# Design review: a minibinder for a Desulfomonile tiedjei hemerythrin-like protein

The target was the hemerythrin-like metal-binding domain-containing protein from Desulfomonile tiedjei.

Target sequence: MADWIPWSDDLNCNIAMIDEQHRELFRRFNVLGDAVWDGKGKEAVGELLDFLANYTIRHFGDEEALMATYKYPALAAHKKAHEDLVNEVQTFIQTYKTQEVNSSLIISVLNKLGDWTRGHIRGMDQEYSRYLKPKLDNL

Starting binder sequence: SMSKEELKEEIKKTEDVLVDLREYLRELYIQLKAAGGKNATLQREIRITKGRIKYLEGYRKELKRRLRRA

A model of the two together, with the target as the first chain:
């Protein structure tokens, strides 16, 4: 059975720290996907949400710092996309804390956050990394 | 390769996830109807969920074929 959120090499931004962080995000989503296969999604979804609440702040901070350092023109739009994801994660955390954890919550975490993450990496992260890569290579 | 027992277990897991996905899809259609049939976010989630159901239905069919031959 394929991973819930499969990695592919076209997702590489070719910035080693960022690629490693992207792979860790995928790994953590797929831990929840595996737990769903084992009937343990209720136990695992809280762990993923806690991970995302902390890890995305660090990961987005690292990306935004790179973009700021090298004066990436679309930094503001990129930060807005990051803020939207952080807000979505917080909404899921509130639902998790205040409502019954059911299969719909677990699947919506995988679909909404997992697909957002892959799409963001394939689109906006590729755009900034292409802009930054020549500048990093000249150091 | 999977044993008969492993194939039966994998089929059961696939069927359990399909039940959850179909329930989630039903909820999405209810939400879309409540939104007047027009909501880009809900429509995208419906497409993703239907795609995953179709994939797992194919996977289950293949597992059942392997089980008959095991």
């Amino acid at each position: 059975m394929a991973d819930w959120i499969p990695w592919s090499d076209d997702l590489n931004c070719n910035i080693a720290m960022i690629d490693e962080q992207h792979r860790e995000l995928f790994r953590r989503f797929n831990v929840l996907g595996d737990a769903v296969w084992d009937g343990k999604g209720k136990e695992a979804v809280g762990e993923l949400l806690d991970f995302l609440a902390n890890y995305t702040i660090r990961h987005f901070g690292d990306e935004e710092a790179l973009m700021a350092t090298y004066k990436y023109p679309a930094l503001a739009a990129h930060k807005k996309a990051h803020e939207d994801l952080v807000n979505e994660v917080q909404t899921f955390i509130q639902t998790y804390k205040t409502q019954e954890v059911n299969s719909s919550l677990i699947i919506s975490v995988l679909n909404k956050l997992g697909d957002w993450t892959r799409g963001h990496i394939r689109g906006m992260d590729q755009e900034y990394s292409r802009y930054l890569k020549p500048k990093l290579d000249n150091l | 390769s999977m044993s008969k027992e492993e194939l039966k277990e994998e089929i059961k897991k696939t069927e359990d996830v399909l039940v959850d996905l179909r329930e989630y899809l039903r909820e999405l259609y209810i939400q879309l109807k409540a939104a007047g049939g027009k909501n880009a976010t809900l429509q995208r989630e419906i497409r993703i969920t239907k795609g995953r159901i179709k994939y797992l239905e194919g996977y289950r069919k293949e597992l059942k074929r392997r089980l008959r031959r095991a």

Every structure and outcome described here was computed, and none was measured.

## Trial 1: Val17Met, Asp20Phe and Arg52Ala

Predicted affinity fell sharply when the binder received Val17Met, Asp20Phe and Arg52Ala. On its first helix, Val17 had rested against target Trp4 and Trp37, and Asp20 against target Ser103. On its second, Arg52 had lain against target Trp4 and hydrogen-bonded to its backbone. The variant could not be placed reliably on the target. Crowding by the larger side chains or loss of the backbone bond could have been responsible.

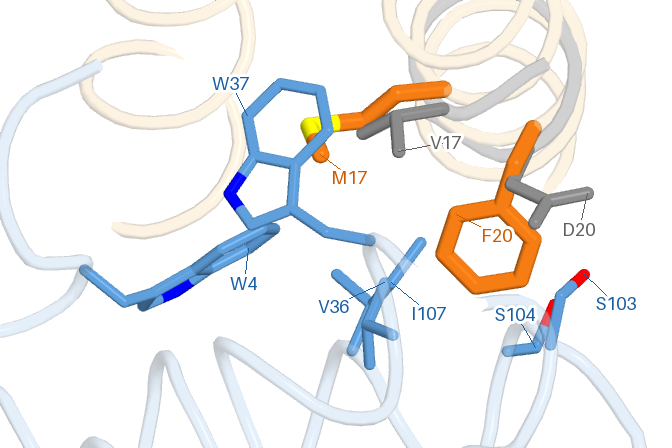
Val17Met and Asp20Phe overlaid on the parent pose near target Trp4, Trp37 and Ser103, with old side chains gray, new ones orange and target residues blue. Only one of the repeated predictions is pictured each time, with dashes for its possible hydrogen bonds; the text goes by what most predictions agree on, which may be fewer bonds.

## Trial 2: Glu27Lys and Glu45Leu

With Glu27Lys and Glu45Leu, the design was expected to be a much weaker binder. Binder Glu27 had hydrogen-bonded to target Ser104, while Glu45, on the second helix, had leaned against target Lys112. No dependable binding mode emerged. Leucine may have been a poor neighbor for that positively charged lysine, although this trial could not separate the changes. The starting design remained the parent sequence.

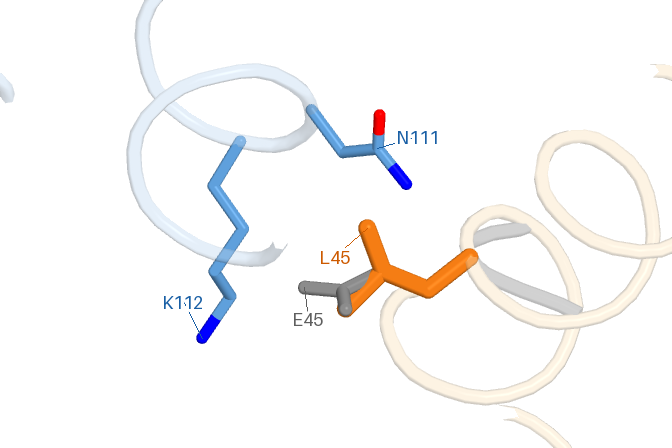
Glu45Leu overlaid on the parent pose, beside target Asn111 and Lys112.

## Trial 3: Thr14Ala, Glu27Lys and Arg52Lys

Thr14Ala, Glu27Lys and Arg52Lys greatly improved predicted binding, and the variant became the parent sequence. Each binder position kept its partner: Ala14 touched target Trp37, Lys27 hydrogen-bonded to target Ser104, and Lys52 retained both the packing and the backbone bond with target Trp4. Binder Leu56 also gained contact with target Met1.

Alanine favors helices more than threonine does and may have fitted better beside the tryptophan, but no single change could be credited. The presence of Glu27Lys here shifted suspicion for the previous loss toward Glu45Leu.

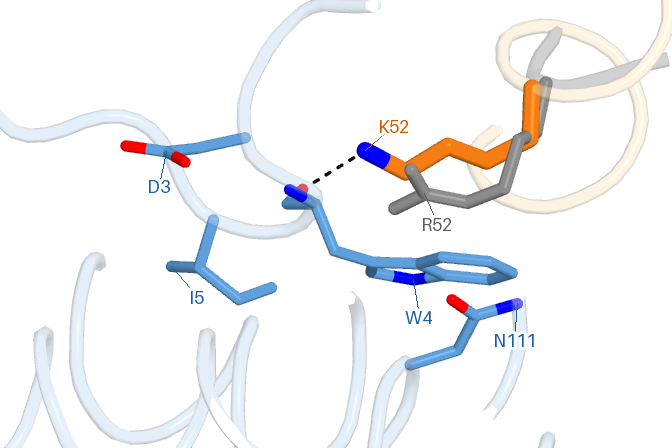
Arg52Lys with target Asp3, Trp4, Ile5 and Asn111.

## Trial 4: Thr41Ser and Gly51Asp

Predicted affinity rose with Thr41Ser and Gly51Asp, and both second-helix changes were carried forward. Binder residue 41 only grazed target Lys112 as either threonine or serine, and residue 51 had no persistent target contact in either form. The contacts therefore did not explain the gain. Replacing a flexible glycine may have steadied the helix.

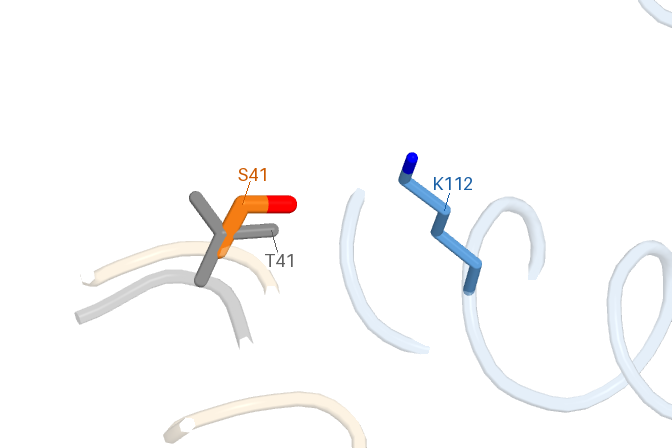
Thr41Ser with target Lys112.

## Trial 5: Ile30Thr and Gln43Ile

Ile30Thr and Gln43Ile left predicted binding essentially unchanged and were not kept. Neither binder position, one on each helix, engaged the target consistently before or after. That probably explained why exchanging polar and hydrophobic side chains mattered so little.

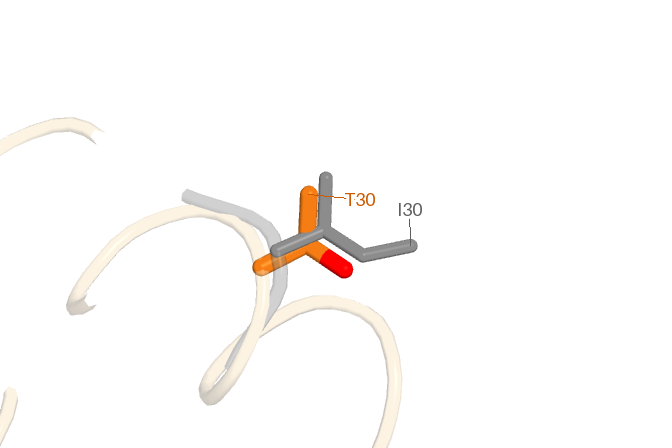
Ile30Thr, with no target residue near enough to show.

## Trial 6: Lys33Ala, Glu45Leu and Lys54Glu

Combining Lys33Ala, Glu45Leu and Lys54Glu severely reduced predicted binding, and the variant had no trustworthy placement. Of the replaced binder residues, only Glu45 had maintained a contact, with target Lys112. A second large loss involving Glu45Leu made it the likeliest cause, though removing the two lysines could have contributed.

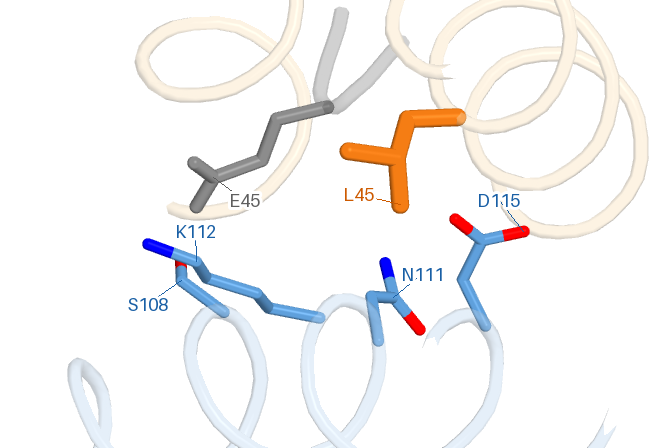
Glu45Leu among target Ser108, Asn111, Lys112 and Asp115.

## Trial 7: Lys12Arg and Lys61Ala

Predicted affinity stayed about level after Lys12Arg and Lys61Ala, so the parent sequence was retained. One change preserved a charge on the binder's first helix, and the other removed a charge from its second. Neither the old nor the new side chains made lasting contact with the target.

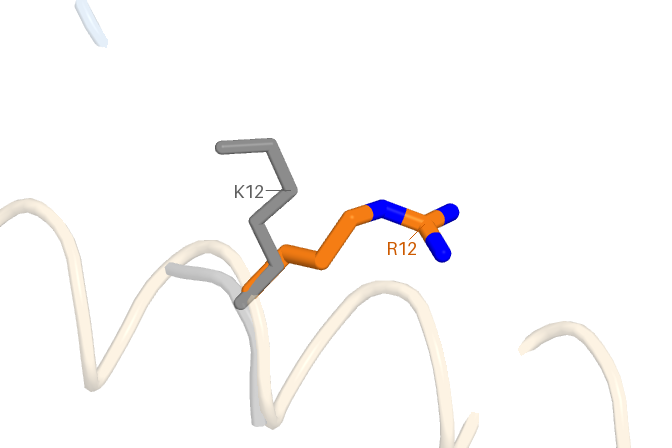
Lys12Arg, with no target residue within drawing distance.

## Trial 8: Tyr24Arg, Glu45His and Leu56Thr

The variant carrying Tyr24Arg, Glu45His and Leu56Thr was expected to be a far weaker binder. In the parent, binder Tyr24 had covered target Ser104, Ile107 and Ser108, hydrogen-bonding to the last. Binder Glu45 had met target Lys112, and binder Leu56 had nestled against target Met1 and Trp37. The new complex was too uncertain to interpret. Losing an aromatic ring, an acid and a hydrophobic side chain plausibly disturbed several parts of the interface at once.

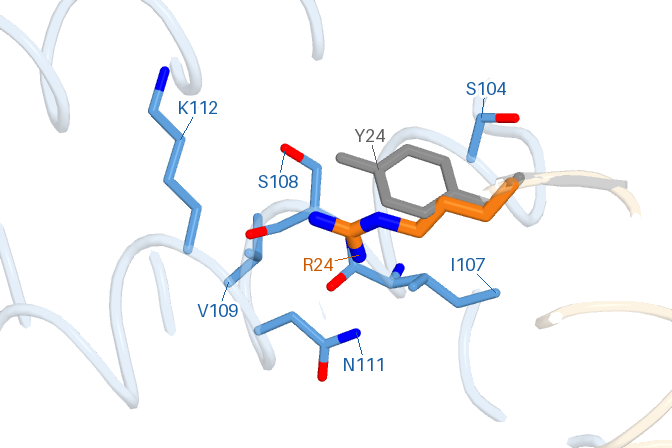
Tyr24Arg overlaid on the parent pose, near target Ser104, Ile107 and Ser108.

## Trial 9: Val19Ala and Lys61Ala

Val19Ala and Lys61Ala made no appreciable difference to predicted binding and were set aside. Both binder positions lacked a regular target partner before and after shortening. Together with trial 7, this suggested that the interface did not need binder Lys61.

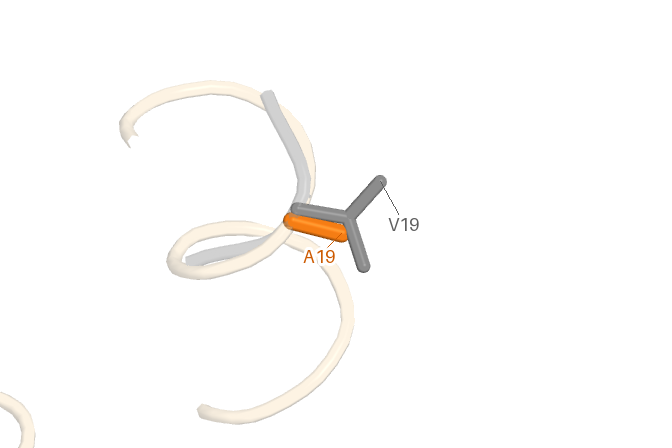
Val19Ala, with no target residue close enough to appear.

## Trial 10: Val17Gln and Leu56Ala

After Val17Gln and Leu56Ala, predicted affinity fell steeply. Binder Val17 and Leu56 had approached target Trp37 from different helices, also touching target Trp4 and Met1, respectively. No convincing complex was obtained. A polar glutamine and a short alanine would probably cover this hydrophobic patch poorly, although their separate costs remained unknown.

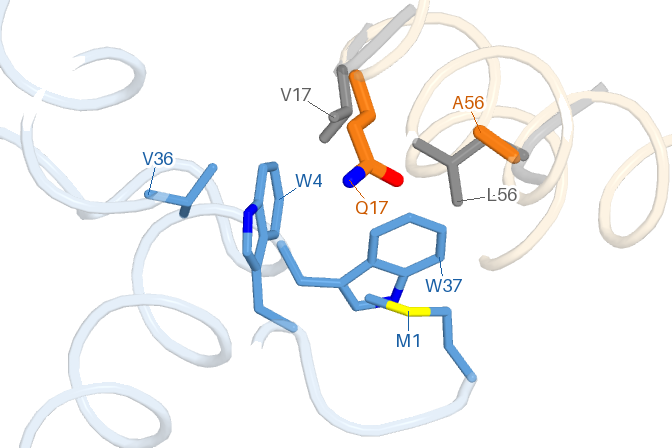
Val17Gln and Leu56Ala overlaid on the parent pose, with target Met1, Trp4, Val36 and Trp37.

## Trial 11: Glu10Tyr and Lys52Ile

Predicted binding was greatly reduced by Glu10Tyr with Lys52Ile, and the binder's position became uncertain. In the parent, binder Glu10 had both touched and hydrogen-bonded to target Trp37, while binder Lys52 had lain along target Trp4 and bonded to its backbone. An isoleucine side chain, like the alanine of trial 1, cannot donate that bond. This suggested a need for a long hydrogen-bond donor at position 52, though neither replacement was tested alone.

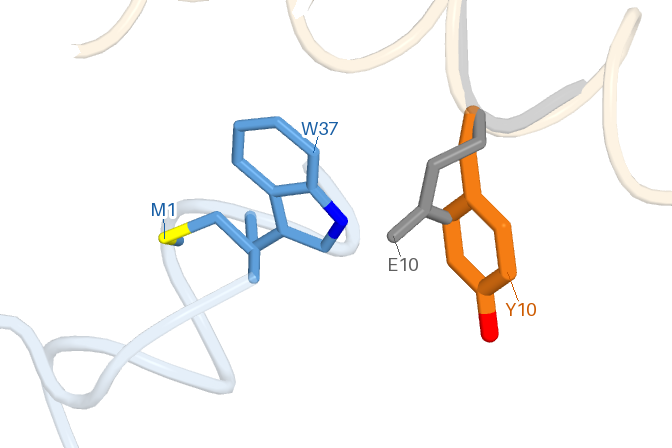
Glu10Tyr overlaid on the parent pose, beside target Met1 and Trp37.

## Trial 12: Glu45Asp and Lys54Glu

With Glu45Asp and Lys54Glu, predicted binding was roughly unchanged, and the parent sequence stood. Binder residue 45 traded its packing against target Lys112 for a hydrogen bond to target Asn111, while binder residue 54 still had no consistent partner. A shorter acid thus seemed acceptable beside this polar surface. The apparent tolerance of Lys54Glu also strengthened the case against Glu45Leu in trial 6.

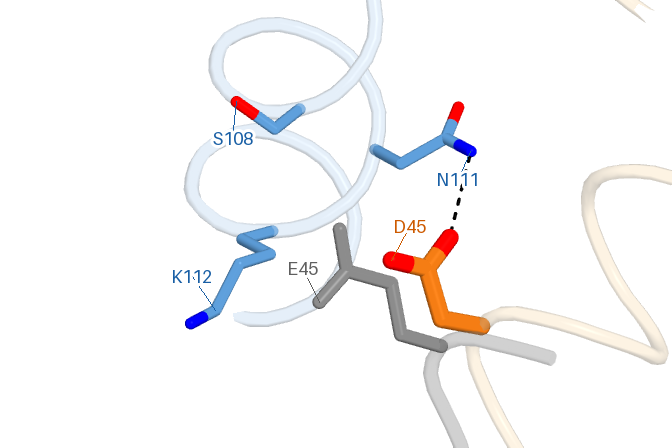
Glu45Asp with target Ser108, Asn111 and Lys112.

## Trial 13: Asp20Lys, Arg44Tyr and Glu45Asp

Asp20Lys, Arg44Tyr and Glu45Asp brought a large fall in predicted affinity and left no reliable model of the complex. In the parent, binder Asp20 had touched target Ser103, binder Arg44 had formed a salt bridge with target Asp115, and binder Glu45 had adjoined target Lys112. Since Glu45Asp had just been tolerated, the lost salt bridge or the charge reversal at position 20 was the more likely cause.

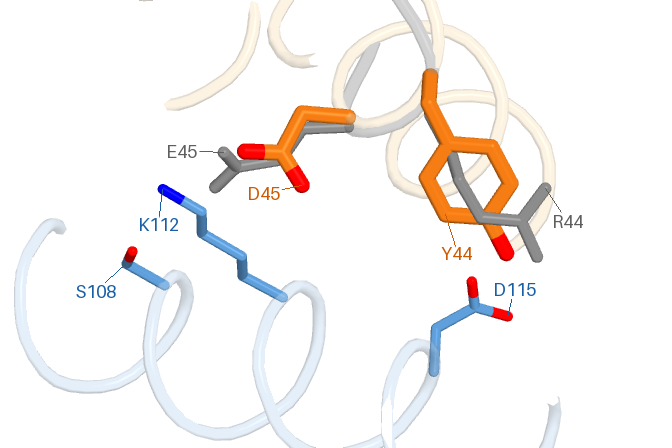
Arg44Tyr and Glu45Asp overlaid on the parent pose, near target Ser108, Lys112 and Asp115.

## Trial 14: Lys27Asn and Glu45Tyr

Lys27Asn and Glu45Tyr were expected to give a weaker binder and were not adopted. Binder Asn27 lost the hydrogen bond to target Ser104, perhaps because it lacked the reach of lysine or glutamate. Binder Tyr45 kept contact with target Lys112 and extended to Asp115. Meanwhile, binder Tyr24 lost its packing against target Ser104, as did binder Ile48 against target Asn111. The bulky ring may have gained its contact at the expense of the surrounding fit.

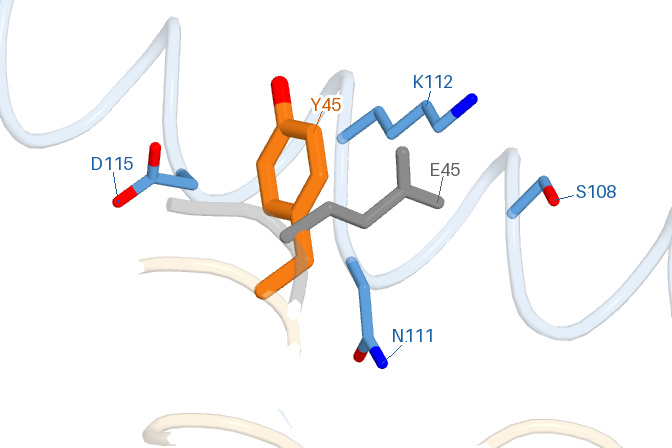
Glu45Tyr among target Ser108, Asn111, Lys112 and Asp115.

## Trial 15: Glu10Leu, Leu56Val and Tyr59Met

Predicted binding was heavily reduced with Glu10Leu, Leu56Val and Tyr59Met. All three original binder residues had touched target Trp37, with Glu10 hydrogen-bonding to it. Binder Leu56 and Tyr59 had also met target Met1, the tyrosine bonding to its backbone. The variant's contacts could not be established, but its new side chains could supply neither hydrogen bond, and valine may have been too short to replace leucine.

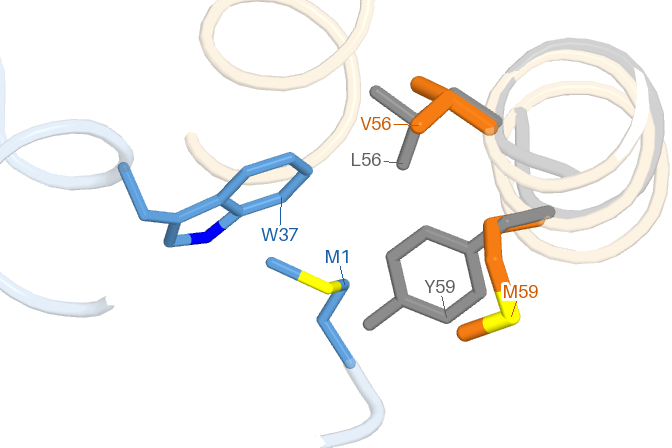
Tyr59Met and Leu56Val overlaid on the parent pose, with target Met1 and Trp37.

## Trial 16: Lys13Trp and Arg44Asp

Lys13Trp with Arg44Asp lowered predicted affinity drastically, leaving the binding mode unresolved. Binder Lys13 had rested on target Trp37 and formed a salt bridge with target Asp38, while binder Arg44 had paired with target Asp115. Both positive charges were removed, and the new aspartate may have repelled target Asp115. As in trial 13, the cost of losing the arginine was not isolated.

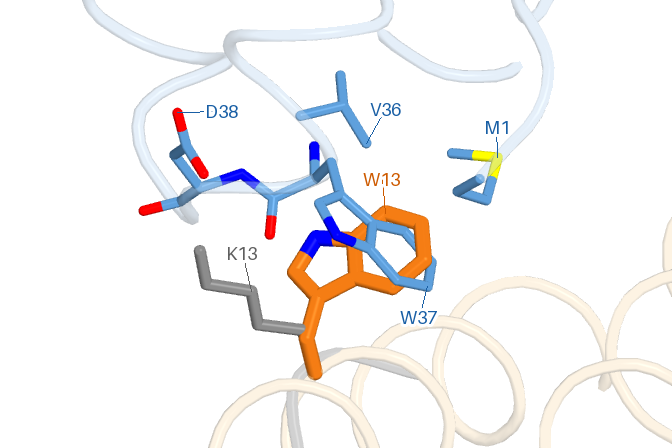
Lys13Trp overlaid on the parent pose, near target Met1, Val36, Trp37 and Asp38.

## The resulting design and the target's preferences

The best design came from trial 4 and carried Thr14Ala, Glu27Lys, Thr41Ser, Gly51Asp and Arg52Lys. It was expected to be a much stronger binder than the starting design, and its interface was modelled with confidence.

Final binder sequence: SMSKEELKEEIKKAEDVLVDLREYLRKLYIQLKAAGGKNASLQREIRITKDKIKYLEGYRKELKRRLRRA

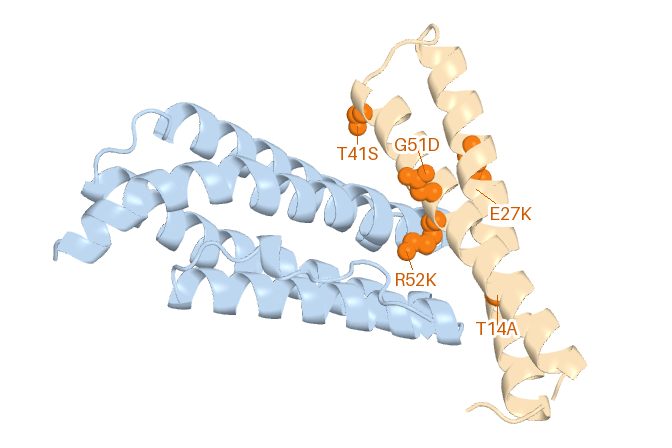
The whole final complex, with the target pale blue, the binder pale orange and side chains that differ from the start shown as orange spheres.

Because changes always came in groups, preferences at single positions remained inferences. Around target Met1, Trp4 and Trp37, the predictions favored hydrophobic cover from binder Ala14, Val17, Leu21, Tyr55, Leu56 and Tyr59. Polar contacts accompanied that packing: binder Glu10 bonded to target Trp37, while the two tyrosines and a long donor at position 52 bonded to the target's N-terminal backbone.

Along the target helix from Ser103 to Asp115, the favored binder offered Asp20, an aromatic Tyr24, a long polar side chain at 27, an acid at 45, Ile48 for packing and Thr49 for a hydrogen bond to target Asn111. Positive charges at binder positions 13 and 44 complemented target Asp38 and Asp115.

The changes tried at binder positions 12, 19, 30, 43 and 61 made little difference. The predictions disfavored combinations that shortened binder Leu56, put a larger or polar residue at 17, replaced Asp20 or the acid at 45, or removed the side chains supplying the salt bridges and hydrogen bonds.